Designing a minibinder against ribosome-binding factor A

The target was ribosome-binding factor A from Candidatus Nealsonbacteria.

Target sequence: MKNKILGLTRLLKEETGKIISGEIELPNRAVATITRASVSNDLKTARIFISVLGNKYQEEEIFRTLKACSGKIQHILNKRLRIKFVPKITFLKEKYMEEEMKMEELLEKLEEK

Starting binder sequence: HLSPEERRERRRILERLRREIVKHMEQVLAEMAAIAKRGDSPESAAAMARAQSKFRLLANFYRRAQKLLEEL

In silico complex, binder last:
């Protein structure tokens, strides 16, 4: 299970990146990079984390475009990955690594009291 | 307002968290050093900016954990 998830995660990161760079017209000259991907334990969903080099406006435009094109991206991904079930992908802003998110959550709980 | 037992448990949690934050800060410093060795490029500059942002975030976490320990 763990090796299958890691392999699928790498594949999704690579192929989604190719689709975005090659098939999707991103606005402005902003650079968007996939920093990591996460696949659910049941293999049904995947989160694709995006880091955008640019200002807040450029970041918002990139995510708006990705959301608008999500069906197209998923369709191309399903056709390129020759596997039985391709996870449904969603795009998220890369703000924290997972461990930093856990650290902040714990701090917030302790501060909240 | 915390019982002595609750205060001890909270201190243990905060001290562990502080250690974890420092470990991650050290990792980011090593990452920044590696990026600096790669020379000047748009990719290296972008990587450095992301590492610097991560370091600032971890520094904020450290200050918050330290403040909670001092108030305990």
């Amino acid at each position: 299970m763990k090796n299958k998830i890691l392999g699928l995660t790498r594949l999704l990161k690579e192929e989604t990146g190719k689709i975005i760079s090659g098939e999707i017209e991103l606005p402005n000259r902003a650079v968007a990079t996939i920093t990591r991907a996460s696949v659910s334990n049941d293999l049904k969903t995947a989160r694709i984390f995006i880091s955008v080099l640019g200002n807040k406006y450029q970041e918002e435009e990139i995510f708006r475009t990705l959301k608008a094109c999500s069906g197209k991206i998923q369709h191309i991904l399903n056709k390129r990955l020759r596997i039985k079930f391709v996870p449904k992908i969603t795009f998220l802003k890369e703000k924290y690594m997972e461990e930093e998110m856990k650290m902040e959550e714990l701090l917030e709980k302790l501060e909240e009291k | 307002h915390l019982s002595p037992e609750e205060r001890r448990e909270r201190r243990r949690i905060l001290e562990r968290l502080r250690r974890e934050i420092v470990k991650h800060m050290e990792q980011v410093l090593a990452e920044m050093a590696a990026i600096a060795k790669r020379g000047d490029s748009p990719e290296s500059a972008a990587a450095m900016a992301r590492a610097q942002s991560k370091f600032r975030l971890l520094a904020n976490f450290y200050r918050r954990a330290q403040k909670l320990l001092e108030e305990l």

Every structure and binding outcome described here was predicted by computation, not measured.

The first mutant was L17Q/E20L. Judged against the starting design, its predicted hold on the target was looser. In the binder's first helix, L17 had nestled among target M103, L106 and L107, while E20 only grazed target M103. The mutant could not be placed reliably, but a polar glutamine plausibly suited that greasy patch poorly. The starting design remained the incumbent, the best design so far and the parent of the next mutant.

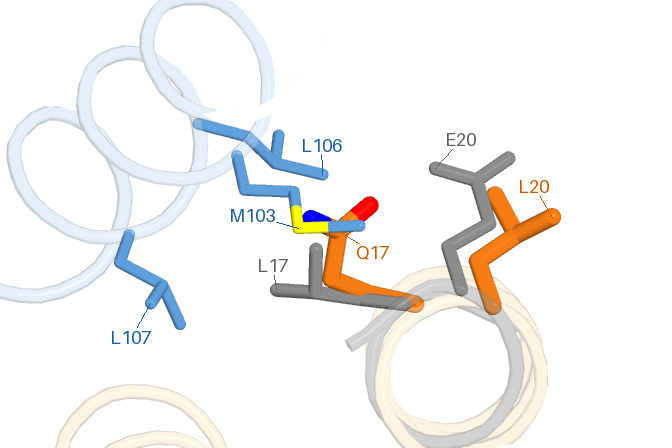
L17Q/E20L near target M103, L106 and L107, with old side chains in gray, new ones in orange and target residues in blue. Here and below, any dashes link polar atoms that lie close in one sampled model; some don't hold up in repeat predictions, and the text doesn't count them.

With L14F/R50K/A65G, the binder was predicted to bind far more loosely. Binder L14 had rested against target L110, A65 had brushed target L107, and R50 had no lasting partner. No dependable complex emerged. Phenylalanine may have been too bulky, or flexible glycine may have destabilized the binder's second helix.

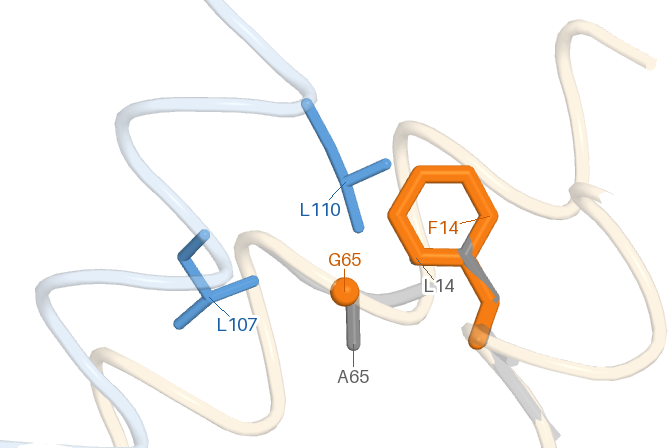
L14F and A65G beside target L107 and L110.

According to the prediction, E31D/F61L bound about as well as the incumbent, which stayed in place. In the binder's second helix, F61 had touched target E100, M103, E104 and L107, and leucine kept all but E100, suggesting that an aromatic ring was dispensable. Binder position 31 had no steady partner before or after, and contacts elsewhere were both gained and lost.

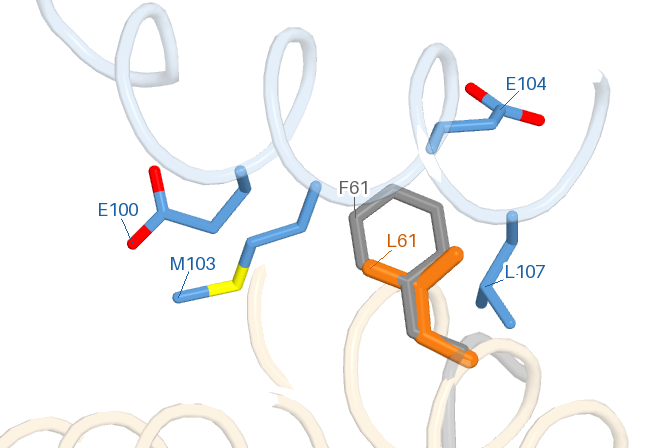
F61L with target E100, M103, E104 and L107.

In E31D/K54R, the modelled association with the target was stronger, and this mutant became the incumbent. Binder K54, in the second helix, had scarcely reached target E100. Arginine formed a salt bridge with it and also lay against target Y96, as its long, broad, positively charged side chain is well suited to do. Binder D31 still lacked a partner, so K54R was the likelier cause, though it was not tested alone.

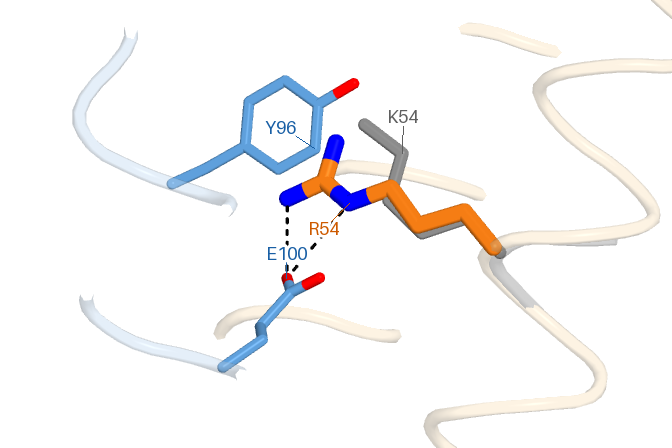
K54R with target Y96 and E100.

Swapping in L17E/R64M left a far weaker predicted binder. Binder L17 had occupied the hydrophobic patch, while R64, in the second helix, had leaned on target L107 and formed salt bridges with target E104 and E111. The new arrangement was uncertain, but burying a charge and removing salt bridges could each have been costly.

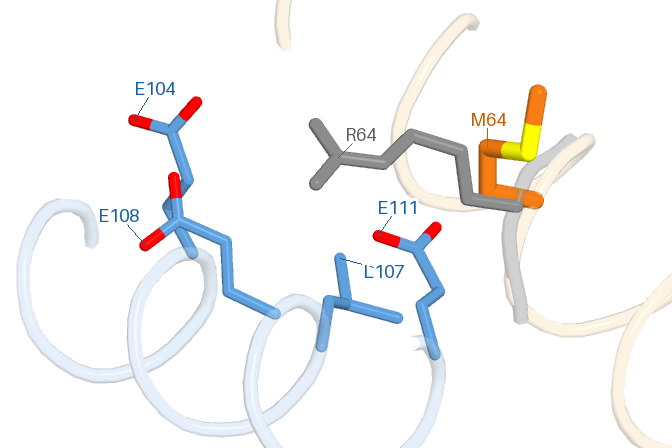
R64M among target E104, L107, E108 and E111.

Set against the incumbent, R10Y/L14I/F61M had a computed hold that was neither firmer nor looser, and it was not kept. Binder R10 had hydrogen-bonded to the backbone of target L110, whereas tyrosine lay against target K113. The binder shifted and its I21 left target M103, yet I14 and M61 retained their predecessors' partners. Both positions seemed to accept another hydrophobic side chain of moderate size.

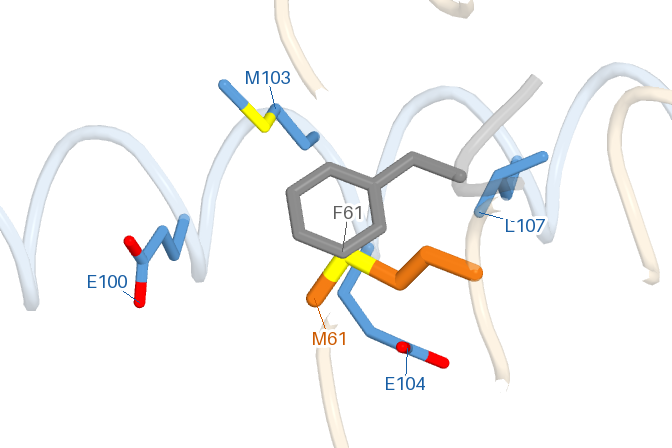
F61M with target E100, M103, E104 and L107.

Once V28A/R38L/E43H was introduced, the binder was expected to bind much as before, and the incumbent stood. None of the replaced residues had steadily engaged the target. In a shifted pose, binder H43 just skimmed target A30 and V31, while binder I21 lost touch with target M103.

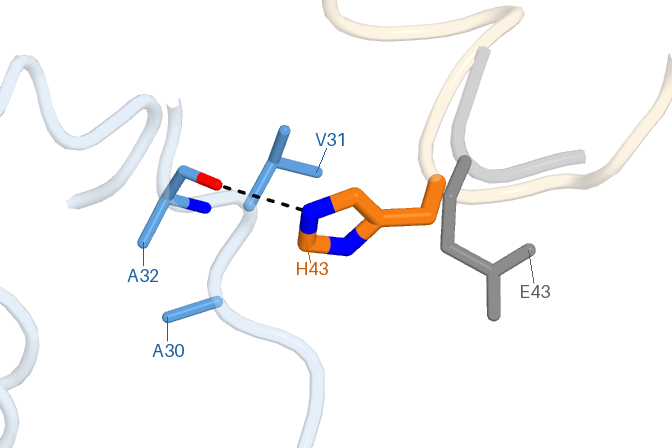
E43H near target A30, V31 and A32.

The prediction had R38M/P42Y binding about the same as the incumbent, so it was set aside. Neither binder position had a lasting target contact before or after, which probably explained the indifference.

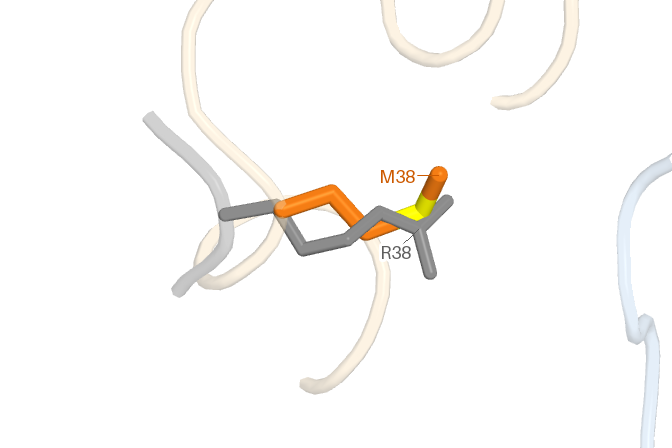
R38M, with no target residue near enough to be drawn.

In R54A/L57I/L68I, predicted binding was weaker than in the incumbent. Binder A54 still touched target Y96 but could not form the salt bridge to target E100. Binder I57 settled against that glutamate, and I68 kept leucine's contacts with target L110 and E111. The pose moved, giving binder D31 a salt bridge to target K95 but costing binder H24 a hydrogen bond to target E99. Losing the arginine may have outweighed the gains.

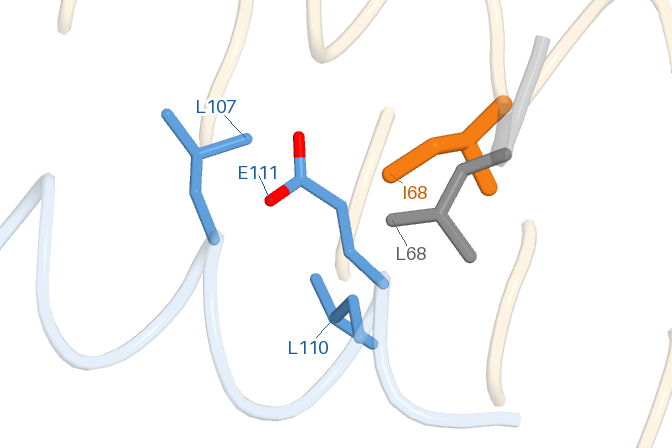
L68I beside target L107, L110 and E111.

Introducing E20I/R38Y/A65R produced a much weaker binder in the model, with no trustworthy placement. The old contacts explained little: binder E20 had grazed target M103, A65 had grazed target L107, and R38 had no steady partner. One possibility was that arginine needed more room than the small alanine's site offered.

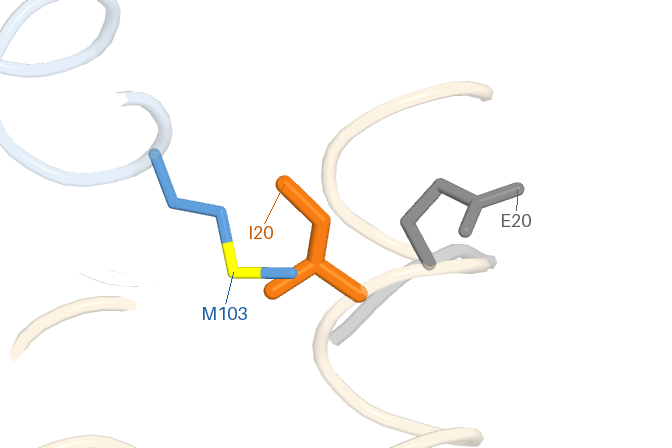
E20I next to target M103.

Compared with the incumbent, L17I/F61Y had a far looser predicted grip. Binder L17 and F61 had both contacted target M103 and L107, one from each helix. The mutant's geometry was unresolved. Isoleucine branches closer to the backbone than leucine, and tyrosine adds a polar hydroxyl, so either seemingly conservative change could have spoiled a close fit.

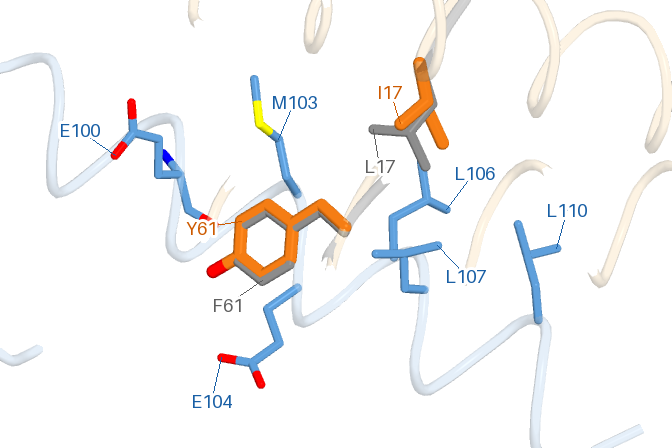
L17I/F61Y around target M103, E104, L106 and L107.

With A34K/A47L/R50M in place, the binder was predicted to bind far more tightly, making this the new incumbent. None of the old side chains had steadily touched the target. Now, in a shifted pose, binder K34 met target V31 and hydrogen-bonded to target T33 and the A32 backbone. From the second helix, L47 reached target R29, A30 and L53, and M50 reached target L53 and G54. Covering this additional, largely nonpolar surface of strands and loops probably drove the gain, although no single mutation could be credited.

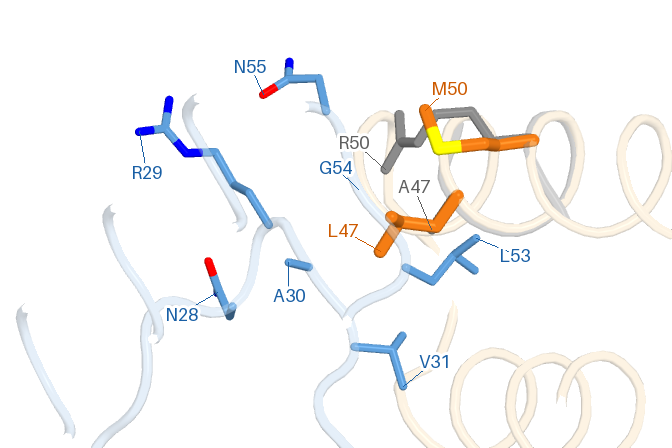
A47L and R50M with target R29, A30, L53 and G54.

According to the model, R54Y/R64Q bound far worse than the incumbent. Binder R54 and R64 had formed salt bridges with target E100 and E111, respectively. No reliable structure showed the replacements at work, but both were uncharged and presumably complemented the acidic target helix less well.

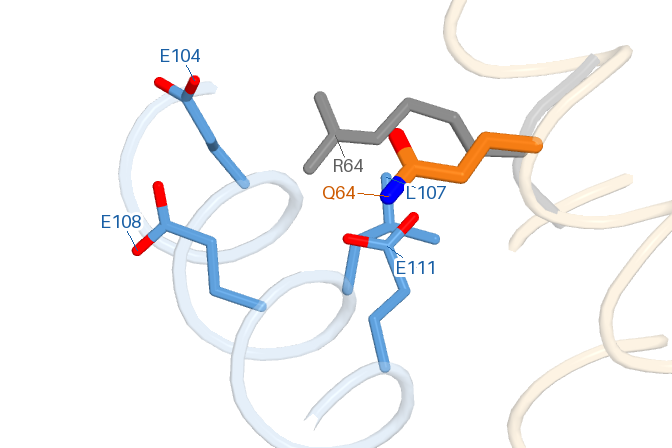
R64Q among target E104, L107, E108 and E111.

For L14K/R64K, the computed association was much weaker, and the binder's position was uncertain. L14K put a charge where leucine had lain against target L110. R64K preserved the positive charge, but lysine may not have reproduced arginine's fit against target L107 and E111. Either could have been responsible.

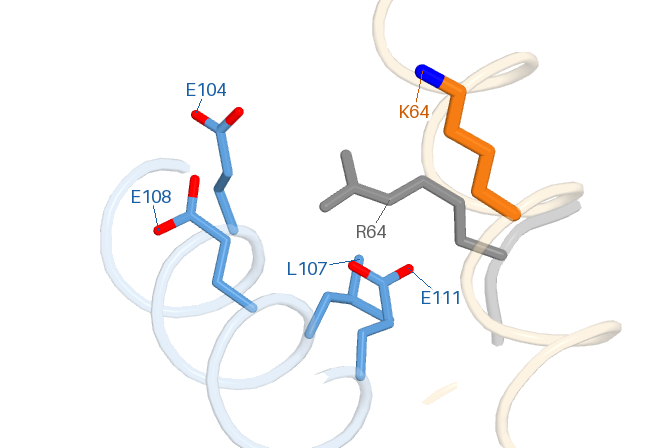
R64K among target E104, L107, E108 and E111.

Swapping in E20A/K34V gave a stronger predicted binder, which became the incumbent. Binder E20 had come to sit near target E99, another negative charge, whereas alanine merely brushed target M103. Binder V34 kept the contact with target V31 but gave up lysine's hydrogen bonds, which were evidently not essential. Relief of charge repulsion, a better nonpolar match, or both could have accounted for the improvement.

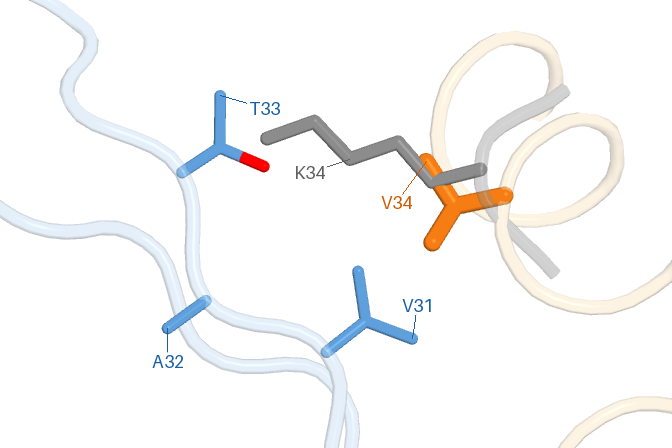
K34V beside target V31, A32 and T33.

Judged against the incumbent, the modelled hold of L17F/R38H was far looser. Binder R38 had by now come to hydrogen-bond with the backbone of target N28 and A30, and histidine kept no steady contact. Binder F17 retained leucine's partners, but nearby I13 and I21 lost target L106 and M103, and H24 lost its hydrogen bond to target E100. The larger ring may have pushed its neighbours away, while a once tolerant position 38 may have begun to matter.

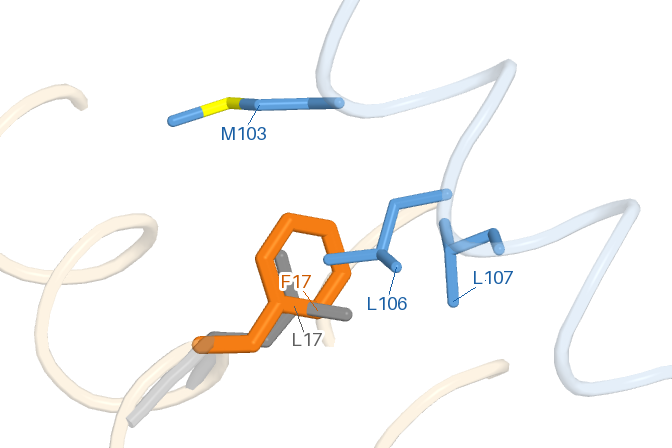
L17F with target M103, L106 and L107.

Once M50L/F61L/L68K was introduced, predicted binding stayed about the same, and the incumbent was retained. Binder L50 added target L53 to the existing G54 contact, while L61 let go of target E100. Binder K68 still lay along target L110 and E111 and added a hydrogen bond to the L110 backbone. Elsewhere, binder L17 lost target L106 and binder I21 lost target M103, so gains and losses may have cancelled.

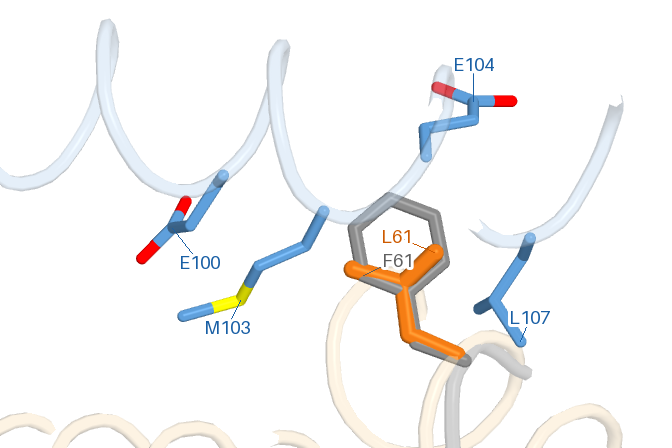
F61L with target E100, M103, E104 and L107.

The best design overall carried E20A/E31D/A34V/A47L/R50M/K54R. It was predicted to bind far better than the starting design, with a confidently modelled interface.

Final binder sequence: HLSPEERRERRRILERLRRAIVKHMEQVLADMAVIAKRGDSPESAALMAMAQSRFRLLANFYRRAQKLLEEL

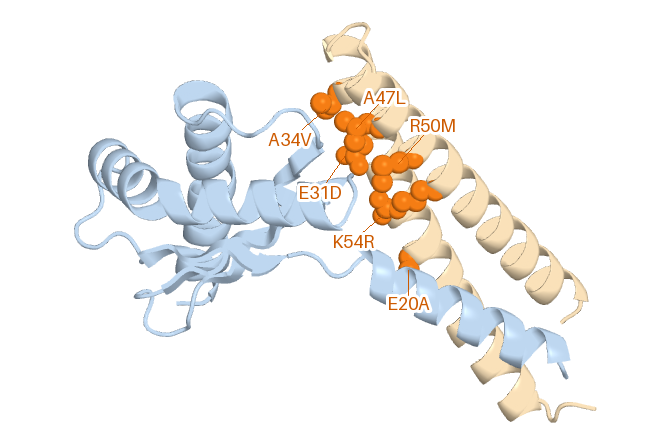
The whole final complex, with the target in pale blue, the binder in pale orange and side chains that differ from the start as orange spheres.

The predictions favored a binder that covered the target's hydrophobic stripe of M103, L106, L107 and L110, using binder I13, L14, L17, I21, F61 and L68. Leucine looked safest at position 17, since every mutant replacing it fared worse, though always alongside another mutation. There was more latitude nearby: mutants with isoleucine at 14, leucine or methionine at 61, or lysine at 68 held their ground.

Along the acidic edge of that stripe, the predictions favored arginines at binder positions 54 and 64, paired with target E100 and E111, and a small neutral residue at binder position 20, near target E99. Binder H24 supplied hydrogen bonds to target E99 and E100, and binder R10 to the backbone of target L110.

The largest predicted gain came with reaching the target's strands and loops around A30, V31, L53 and G54. Nonpolar side chains at binder positions 34, 47 and 50 suited this surface, with binder Q27 hydrogen-bonding to target T33 and binder R38 to the neighbouring loop backbone.

Because mutations always came in combination, the features to avoid remained inferences. The predictions disfavored designs with charged or aromatic residues at binder positions 14 and 17, tyrosine at 61, glycine or arginine in place of A65, or replacements for arginines engaged in salt bridges with the target.